The target is a DUF3870 domain-containing protein: MGVTKTVFIAGYARLPQGMAAKHMFESMTITAEIEPKYGVILAADCTLITELGKNFIRQLLRGYSLNDGIEGLIDAVHQSYKGKATSALIAALRDLDHQYHSMHKG

The starting antibody Fv, numbered sequentially along each chain: VH: QVQLVQSGAEVKKPGASVKVSCKASGYTFTGLLIHWVRQAPGQGLEWMGYILMKFGVTKYNEKFKGKATMTSDTSASTAYMELSSLRSDDTAVYYCARLSGYRRAFDYWGQGTTVTVSS VL: DIVMTQSPSTLSASVGDRVTITCKASQSVSTYFAWYQQKPGKAPKLLISDANSLQSGVPSRFSGSGSGTEFTLTISSLQPDDFATYFCQQSLGGRYTFGQGTKLEIK

Predicted structure:
């Protein structure tokens, strides 16, 4: 298939943790490989520490169309992920959505 | 590209329930997200909520909590919306729609399903 | 909670006229804003997204402007196909509210 290539996009978030100095931040990167015609995520990964956590993000995002917006994924994280990284995941998803939206501005 | 095809018109008595379907075609995804929008006769549009079909994750406009129940059958690429305890003011056209995230607007609409509630 | 108020509710105009429809939001919605056209018995059709981005296939006589709380849809030279009802919509925060509609009628 030499006509259409996939596109890689990434969402990034860096959230401060309480009163800690600037060296104590919670950060998150979510990377997605996109089929650009339909906005479908073919593969995704993230900087969660455990393989089980990474697999949750992989399974959630795979097959999702970014043309449907990001709120469905955010709601799924709220309902299914109970951990300290929840806020960082959500912020990274919003940044991913922003990157996707921006690549279609013309 | 993507088409949304809805079930046919329904006439119901007060107190009954109705289940409207919305089938996506053209291409399919396991993560398909379907919104529902209502339009009463001669009135504007009201967003009712959405369902993420793969996980059954829903978000409801508070106005329709308890009235509407959204479900899906991912293997059939079909979303459903059930309206319970129908009243005459539930008479409306019900649309399913898909958002274009990069446009932040509803780019694809079903043809609408007219639900008429009369005694 | 964000209320979208359109004006006028009904607009009578002739082919060739320039017409403007206004929509006001009760809170700032930035550019998370769209315009739709709806003809009787049909689903709404997206015209403009992101306040001023014309949807592919929509004639260039349609334009949108505004940001924050006040938005306008302009049709520069009205055509017979343009007589319809127009709705504005905000999409801030993944919640959607629509204006009450403006019916554009032939005079």
């Amino acid at each position: 298939m030499g006509v259409t290539k996939t596109v890689f996009i990434a969402g990034y978030a860096r959230l401060p943790q309480g009163m800690a100095a600037k060296h104590m931040f919670e950060s998150m990167t979510i990377t997605a490989e996109i089929e650009p015609k339909y906005g479908v995520i073919l593969a995704a990964d993230c900087t969660l520490i455990t393989e089980l956590g990474k697999n949750f993000i992989r399974q959630l995002l795979r097959g999702y169309s970014l043309n449907d917006g990001i709120e469905g994924l955010i709601d799924a994280v709220h309902q299914s992920y109970k951990g300290k990284a929840t806020s960082a995941l959500i912020a990274a998803l919003r940044d991913l959505d922003h990157q996707y939206h921006s690549m279609h501005k013309g | 590209q993507v088409q949304l095809v809805q079930s046919g018109a329904e006439v119901k008595k007060p107190g009954a329930s109705v289940k409207v379907s919305c089938k996506a075609s053209g291409y399919t995804f396991t993560g398909l997200l379907i919104h529902w929008v209502r339009q009463a006769p001669g009135q504007g549009l009201e967003w009712m909520g959405y369902i993420l079909m793969k996980f059954g994750v829903t978000k409801y406009n508070e106005k329709f909590k308890g009235k509407a129940t959204m479900t899906s059958d991912t293997s059939a690429s079909t979303a459903y919306m059930e309206l319970s305890s129908l009243r005459s003011d539930d008479t409306a056209v019900y649309y399913c729609a898909r958002l274009s995230g990069y446009r932040r607007a509803f780019d694809y609409w079903g043809q609408g399903t007219t639900v008429t509630v009369s005694s | 909670d964000i209320v979208m108020t359109q004006s006028p509710s009904t607009l009578s105009a002739s082919v060739g006229d320039r017409v403007t429809i206004t929509c006001k939001a009760s809170q700032s919605v930035s550019t998370y804003f769209a315009w739709y056209q709806q003809k009787p018995g049909k689903a709404p059709k997206l015209l403009i997204s992101d306040a001023n981005s014309l949807q592919s296939g929509v004639p260039s006589r349609f334009s949108g402007s505004g940001s924050g709380t006040e938005f306008t849809l302009t049709i520069s030279s009205l055509q017979p196909d343009d007589f319809a009802t127009y709705f504005c919509q905000q999409s801030l925060g993944g919640r959607y509210t629509f204006g009450q509609g403006t019916k554009l009628e032939i005079k």

All structures and changes in binding here are computed predictions, not measurements.

Q: Is binding predicted to be tighter or looser after heavy-chain T30→D?

A: Neither, really. This CDR-H1 threonine only brushes target G63, and aspartate only brushes target R62 and G63, with no salt bridge to the arginine. The starting design remains the template, the best so far, on which each new design is built.

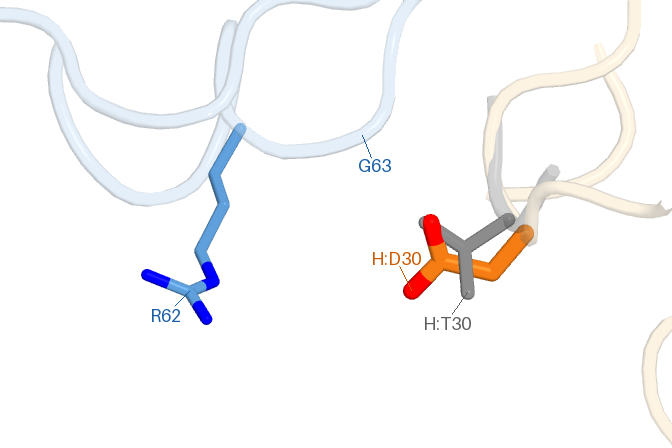
Heavy-chain T30→D near target R62 and G63, with the old side chain gray, the new one orange and target residues blue. The close-ups each come from a single predicted structure, whose polar contacts are dashed; some don't hold up in repeat predictions, and the text doesn't count them.

Q: Could you tell me whether heavy-chain G101→Y improves affinity for the target?

A: No, predicted affinity drops. In the template, this CDR-H3 glycine makes a backbone-to-backbone hydrogen bond with target N67. With tyrosine the binder cannot be placed reliably, perhaps because such a close approach leaves little room for a ring.

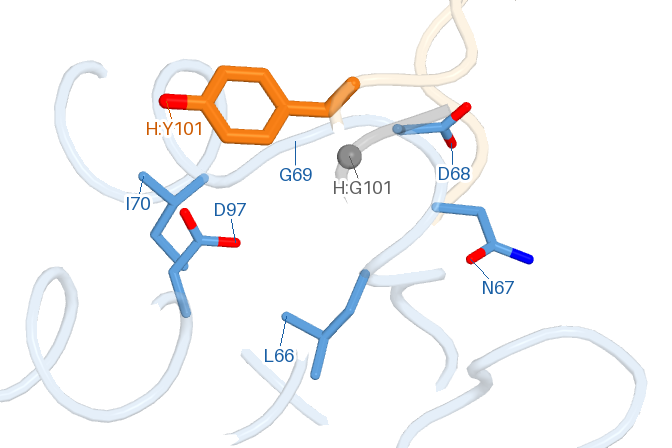
Heavy-chain G101→Y, with target residues L66 through I70 and D97.

Q: What's the predicted effect of heavy-chain G101→L on binding?

A: Negative, and strongly so. Glycine's bond to target N67 again gives way to an uncertain binding mode. Crowding is plausible, though leucine fares worse than the larger tyrosine, so size cannot be the whole explanation.

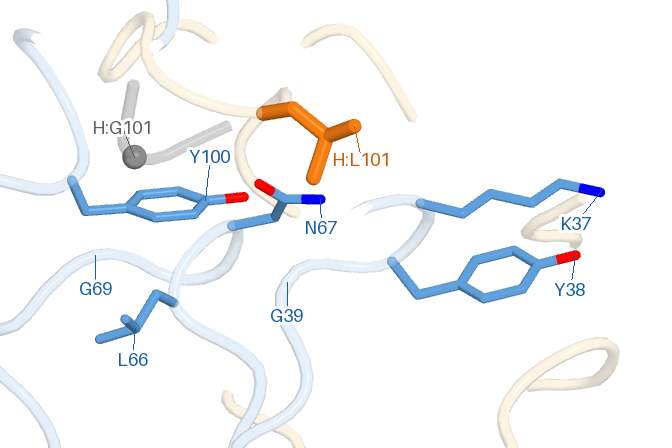
Heavy-chain G101→L laid onto the template's pose, near target Y38, L66, N67 and Y100.

Q: Is heavy-chain Y50→H harmful or helpful to the modelled complex?

A: Neither; roughly neutral. The CDR-H2 tyrosine rests on target G72 and hydrogen-bonds to target D75 and the E71 backbone. Histidine, also a polar ring, keeps the D75 bond and packs against E71, which may suffice. Heavy-chain L33 shifts from target Y64 to G72, and heavy-chain K59 meets target D75. The template keeps tyrosine.

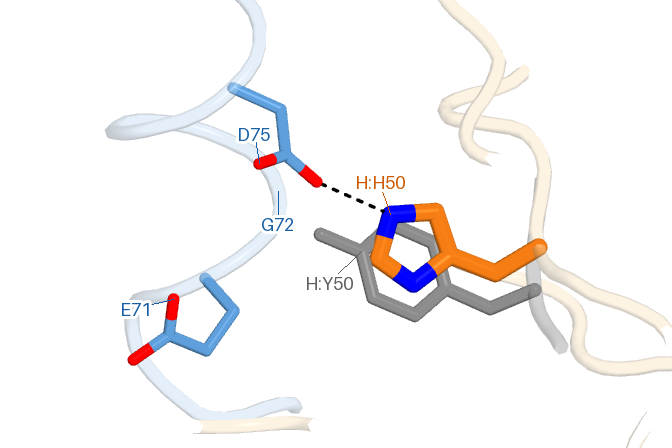
Heavy-chain Y50→H beside target E71, G72 and D75.

Q: If we make heavy-chain Y102→S, do we lose affinity?

A: No, predicted affinity is kept. The CDR-H3 tyrosine lies against target Y100 and H104 while its backbone bonds to target H101. Serine packs and hydrogen-bonds with H101 alone, and heavy-chain L33 loses its backbone bond to target D68. The ring seems dispensable, but the template is unchanged.

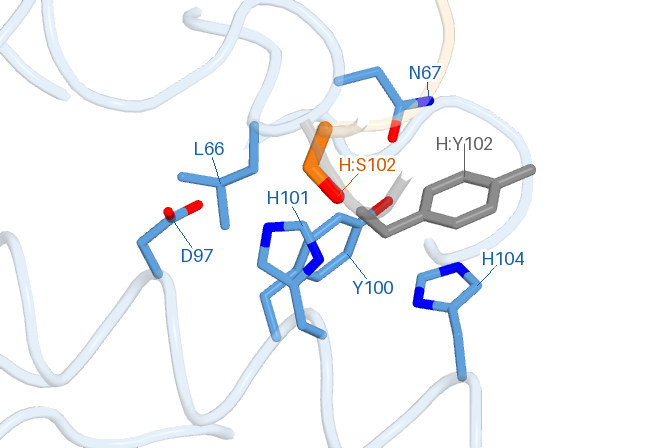
Heavy-chain Y102→S near target Y100, H101 and H104.

Q: Tighter or looser binding after heavy-chain L33→F?

A: Far looser, by prediction. This CDR-H1 leucine nestles against target Y64 and D68, its backbone hydrogen-bonding to the latter. Phenylalanine yields no dependable pose; its rigid ring may not fit the space that leucine fills.

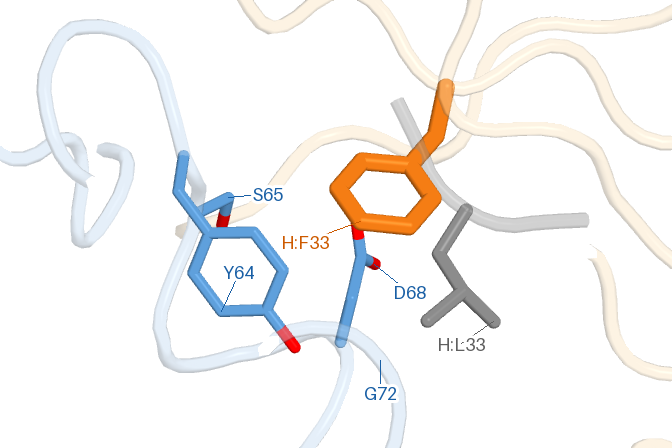
Heavy-chain L33→F among target Y64, S65, D68 and G72.

Q: Could you tell me whether heavy-chain G101→S and Y102→F together improve affinity?

A: No, predicted affinity is steady. Serine only grazes target N67, losing glycine's backbone bond. Phenylalanine packs against target Y100, H101 and H104 and retains the backbone bond to H101. A small side chain seems tolerable at heavy-chain 101, at least in this pairing. Neither edit is carried forward.

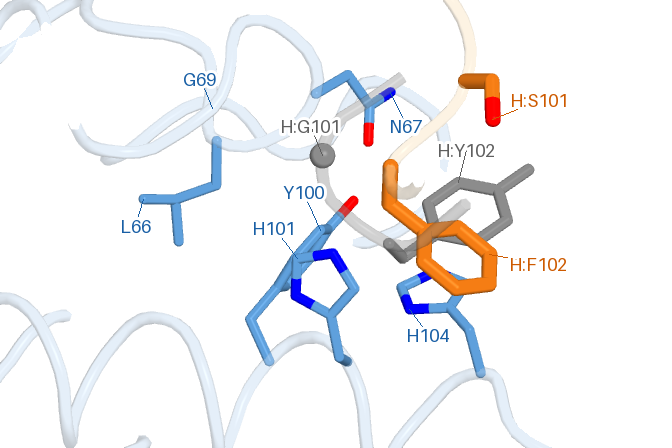
Heavy-chain G101→S and Y102→F, with target N67, Y100, H101 and H104.

Q: What's the predicted effect of heavy-chain G31→L on binding?

A: Negative. The CDR-H1 glycine bonds backbone to backbone with target G63, whereas the leucine design has no trustworthy placement. A purely nonpolar side chain may be a poor partner for the polar backbone of this target loop.

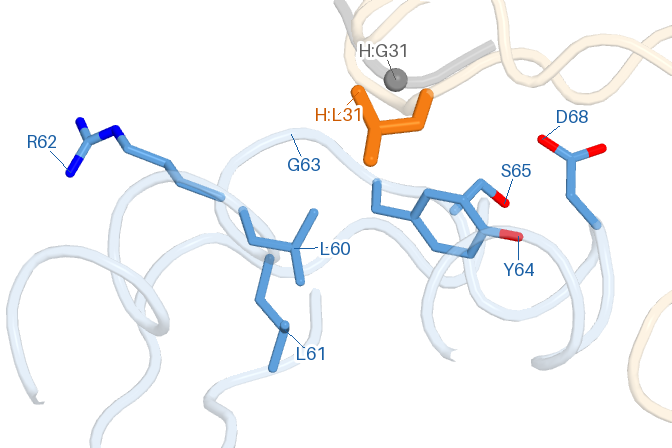
Heavy-chain G31→L laid onto the template's pose, beside target L60 through S65 and D68.

Q: Is heavy-chain F29→W harmful or helpful to the modelled complex?

A: Neither; about neutral. Phenylalanine has no consistent contact from this CDR-H1 position, while the larger tryptophan reaches target Y38, V40 and S65. The extra contact brings no predicted advantage, so phenylalanine stays.

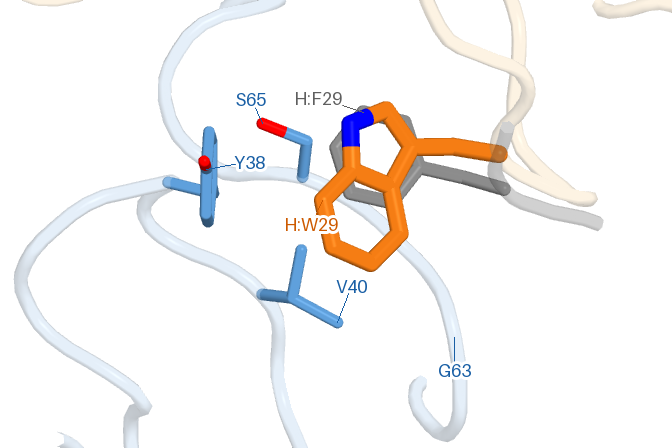
Heavy-chain F29→W near target Y38, V40, G63 and S65.

Q: If we make heavy-chain L99→I and Y102→F, do we lose affinity?

A: No, predicted affinity holds. Isoleucine leans on target D68 just as leucine does. Phenylalanine lies against target H101 and H104, without the template's packing on target Y100 or backbone bond to H101. These conservative CDR-H3 edits appear tolerated together, but neither is adopted.

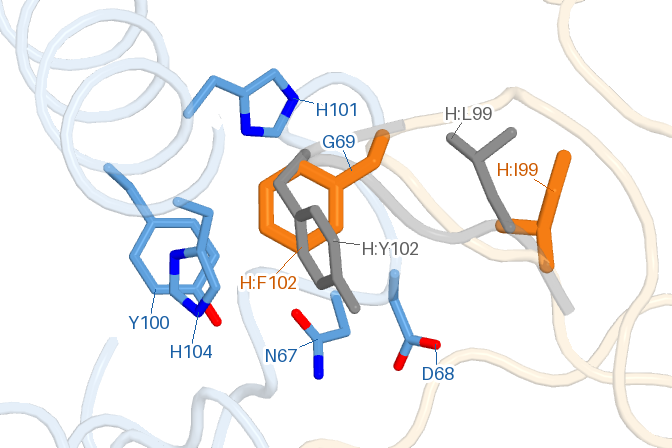
Heavy-chain L99→I and Y102→F, with target D68, Y100, H101 and H104.

Q: Is modelled binding tighter or looser after heavy-chain L32→Y?

A: Neither, really. Either CDR-H1 side chain merely skims target D68. Heavy-chain G31 gains a backbone bond with target S65, while heavy-chain L33 loses its packing on target Y64 and its bond to D68. These shifts may cancel out, and the template stands.

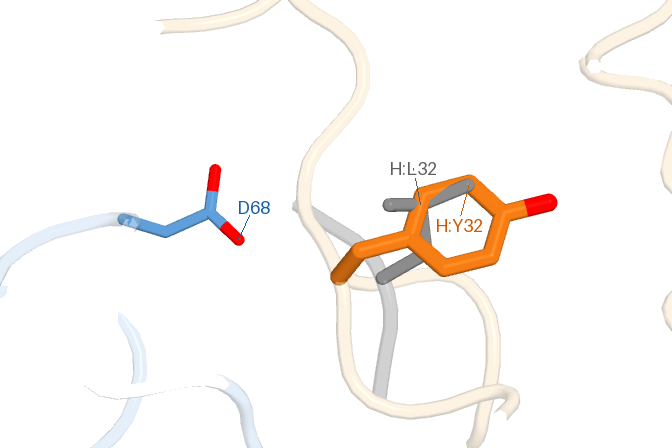
Heavy-chain L32→Y beside target D68.

Q: Would you tell me whether heavy-chain G101→I improves affinity?

A: No, predicted affinity drops sharply. Where glycine bonds to the backbone of target N67, isoleucine leaves the pose unresolved. Taken with tyrosine, leucine and serine, this suggests that only small residues fit here.

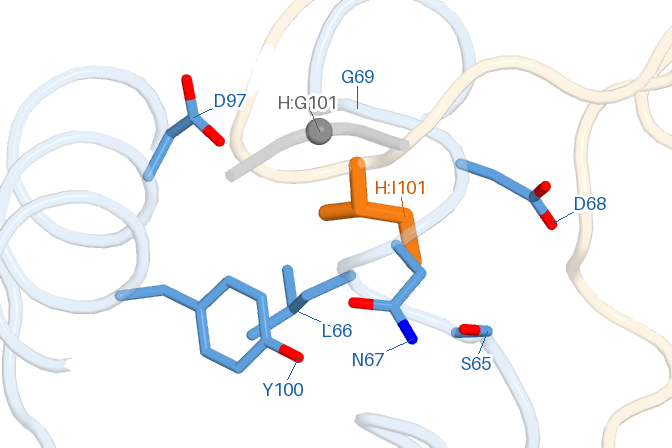
Heavy-chain G101→I laid onto the template's pose, near target S65 through G69, D97 and Y100.

Q: What's the predicted effect of heavy-chain G31→N on binding?

A: Positive. In place of glycine's bond with target G63, asparagine hydrogen-bonds to the backbone of target L60 and R62 and packs against G63 and Y64. It is close to leucine in size, so its polar amide probably makes the difference.

Elsewhere, heavy-chain R104 gains a salt bridge with target D97, heavy-chain K54 loses its bond to target R62, and heavy-chain L33 trades target Y64 for G72 and drops its D68 bond. This design becomes the template.

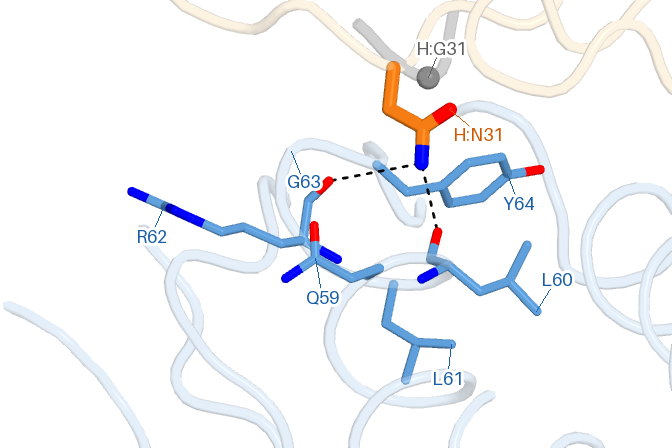
Heavy-chain G31→N alongside target Q59 through Y64.

Q: Is heavy-chain R103→G harmful or helpful to the modelled complex?

A: Helpful. The CDR-H3 arginine has no lasting target contact, whereas glycine bonds backbone to backbone with target N67. Heavy-chain G101 gives up its own N67 bond, and heavy-chain R104 loses its salt bridge to target D97. Glycine's flexibility may let the loop settle more comfortably. The edit joins G31→N in the template.

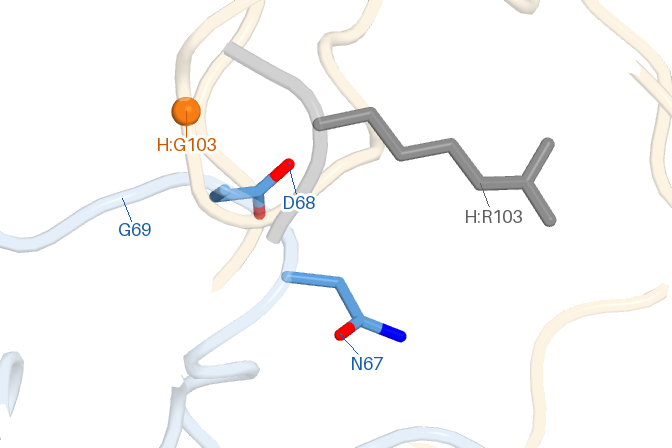
Heavy-chain R103→G near target N67, D68 and G69, with the old binder laid onto the new pose.

Q: If we make heavy-chain S100→G, do we lose affinity?

A: No, predicted affinity is kept. In the current template this CDR-H3 serine has only glancing contact with target N67, as does glycine. Heavy-chain Y50 adds packing against target D75, but the template stays as it is.

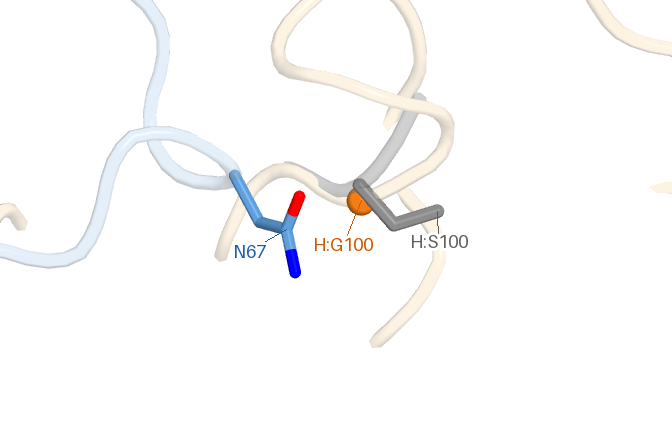
Heavy-chain S100→G beside target N67.

Q: Is predicted binding tighter or looser after heavy-chain G103→Y?

A: Looser. Tyrosine forfeits glycine's backbone bond with target N67 and finds no stable contact. Heavy-chain Y50 also loses its bond to target E71, and heavy-chain L99 and Y102 stop packing on target D68 and Y100, respectively. New contacts from heavy-chain Y27, L33 and K54 do not appear to compensate. As with arginine, a large residue may hinder the loop's preferred shape.

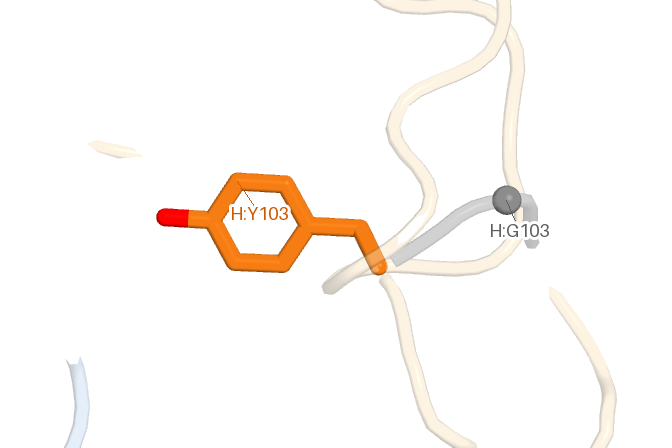
Heavy-chain G103→Y, with the old binder laid onto the new pose and no target residue near enough to draw.

Q: Could you tell me whether heavy-chain S100→G and D107→L together improve affinity?

A: Yes, predicted affinity improves. Heavy-chain position 100 still just brushes target N67, and neither residue at CDR-H3 position 107 steadily touches the target, so contacts do not explain the gain. Because S100→G alone is neutral, D107→L seems to matter, either by itself or together with the glycine. Both edits enter the template.

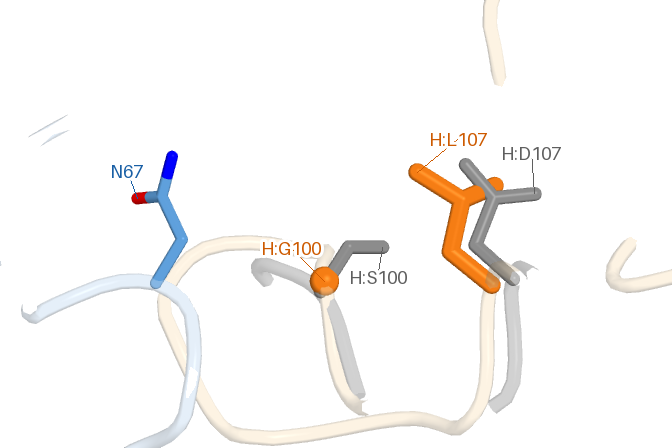
Heavy-chain S100→G and D107→L, with target N67.

Q: What's the predicted effect of heavy-chain L33→F on binding in this template?

A: Strongly negative. Leucine sits against target D68 and G72; phenylalanine touches both and adds target Y64. Heavy-chain R98 gains packing on D68, but hydrogen bonds disappear between heavy-chain Y50 and target E71, and between heavy-chain R104 and target H101. The ring may push its neighbours out of place, consistent with its poor showing earlier. Leucine stays.

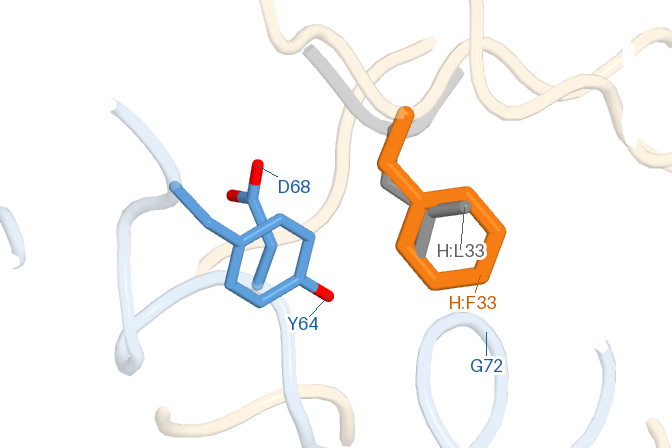
Heavy-chain L33→F among target Y64, D68 and G72.

The best design overall carries heavy-chain G31→N, S100→G, R103→G and D107→L, and is predicted to bind far better than the start: VH: QVQLVQSGAEVKKPGASVKVSCKASGYTFTNLLIHWVRQAPGQGLEWMGYILMKFGVTKYNEKFKGKATMTSDTSASTAYMELSSLRSDDTAVYYCARLGGYGRAFLYWGQGTTVTVSS VL: DIVMTQSPSTLSASVGDRVTITCKASQSVSTYFAWYQQKPGKAPKLLISDANSLQSGVPSRFSGSGSGTEFTLTISSLQPDDFATYFCQQSLGGRYTFGQGTKLEIK

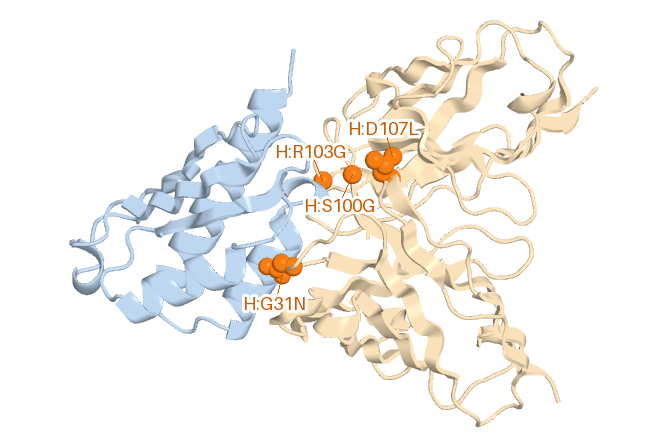
The whole final complex, with the target pale blue, the binder pale orange and side chains that differ from the start as orange spheres.

Q: What does this target want from a binder?

A: The predictions favor heavy-chain loops gathered around target L60 through Q79, in a confidently modelled interface. They prefer a polar amide at heavy-chain 31 to bond with the target's backbone, leucine at 33 against target D68 and G72, and a small residue at heavy-chain 101. In the same loop, they favor glycine at 103 for backbone pairing with target N67, and heavy-chain G100 combined with L107.

Around these, heavy-chain R98 forms a salt bridge with target D68, while heavy-chain Y27, L52 and F55 cover target Y38, Y64 and L60, respectively, though no edit tests them. Heavy-chain 50 accepts tyrosine or histidine opposite target D75, and heavy-chain 102 does not seem to need a ring.

The predictions disfavor leucine at heavy-chain 31, phenylalanine at 33, and large side chains at 101 or 103, even when the design picks up new contacts.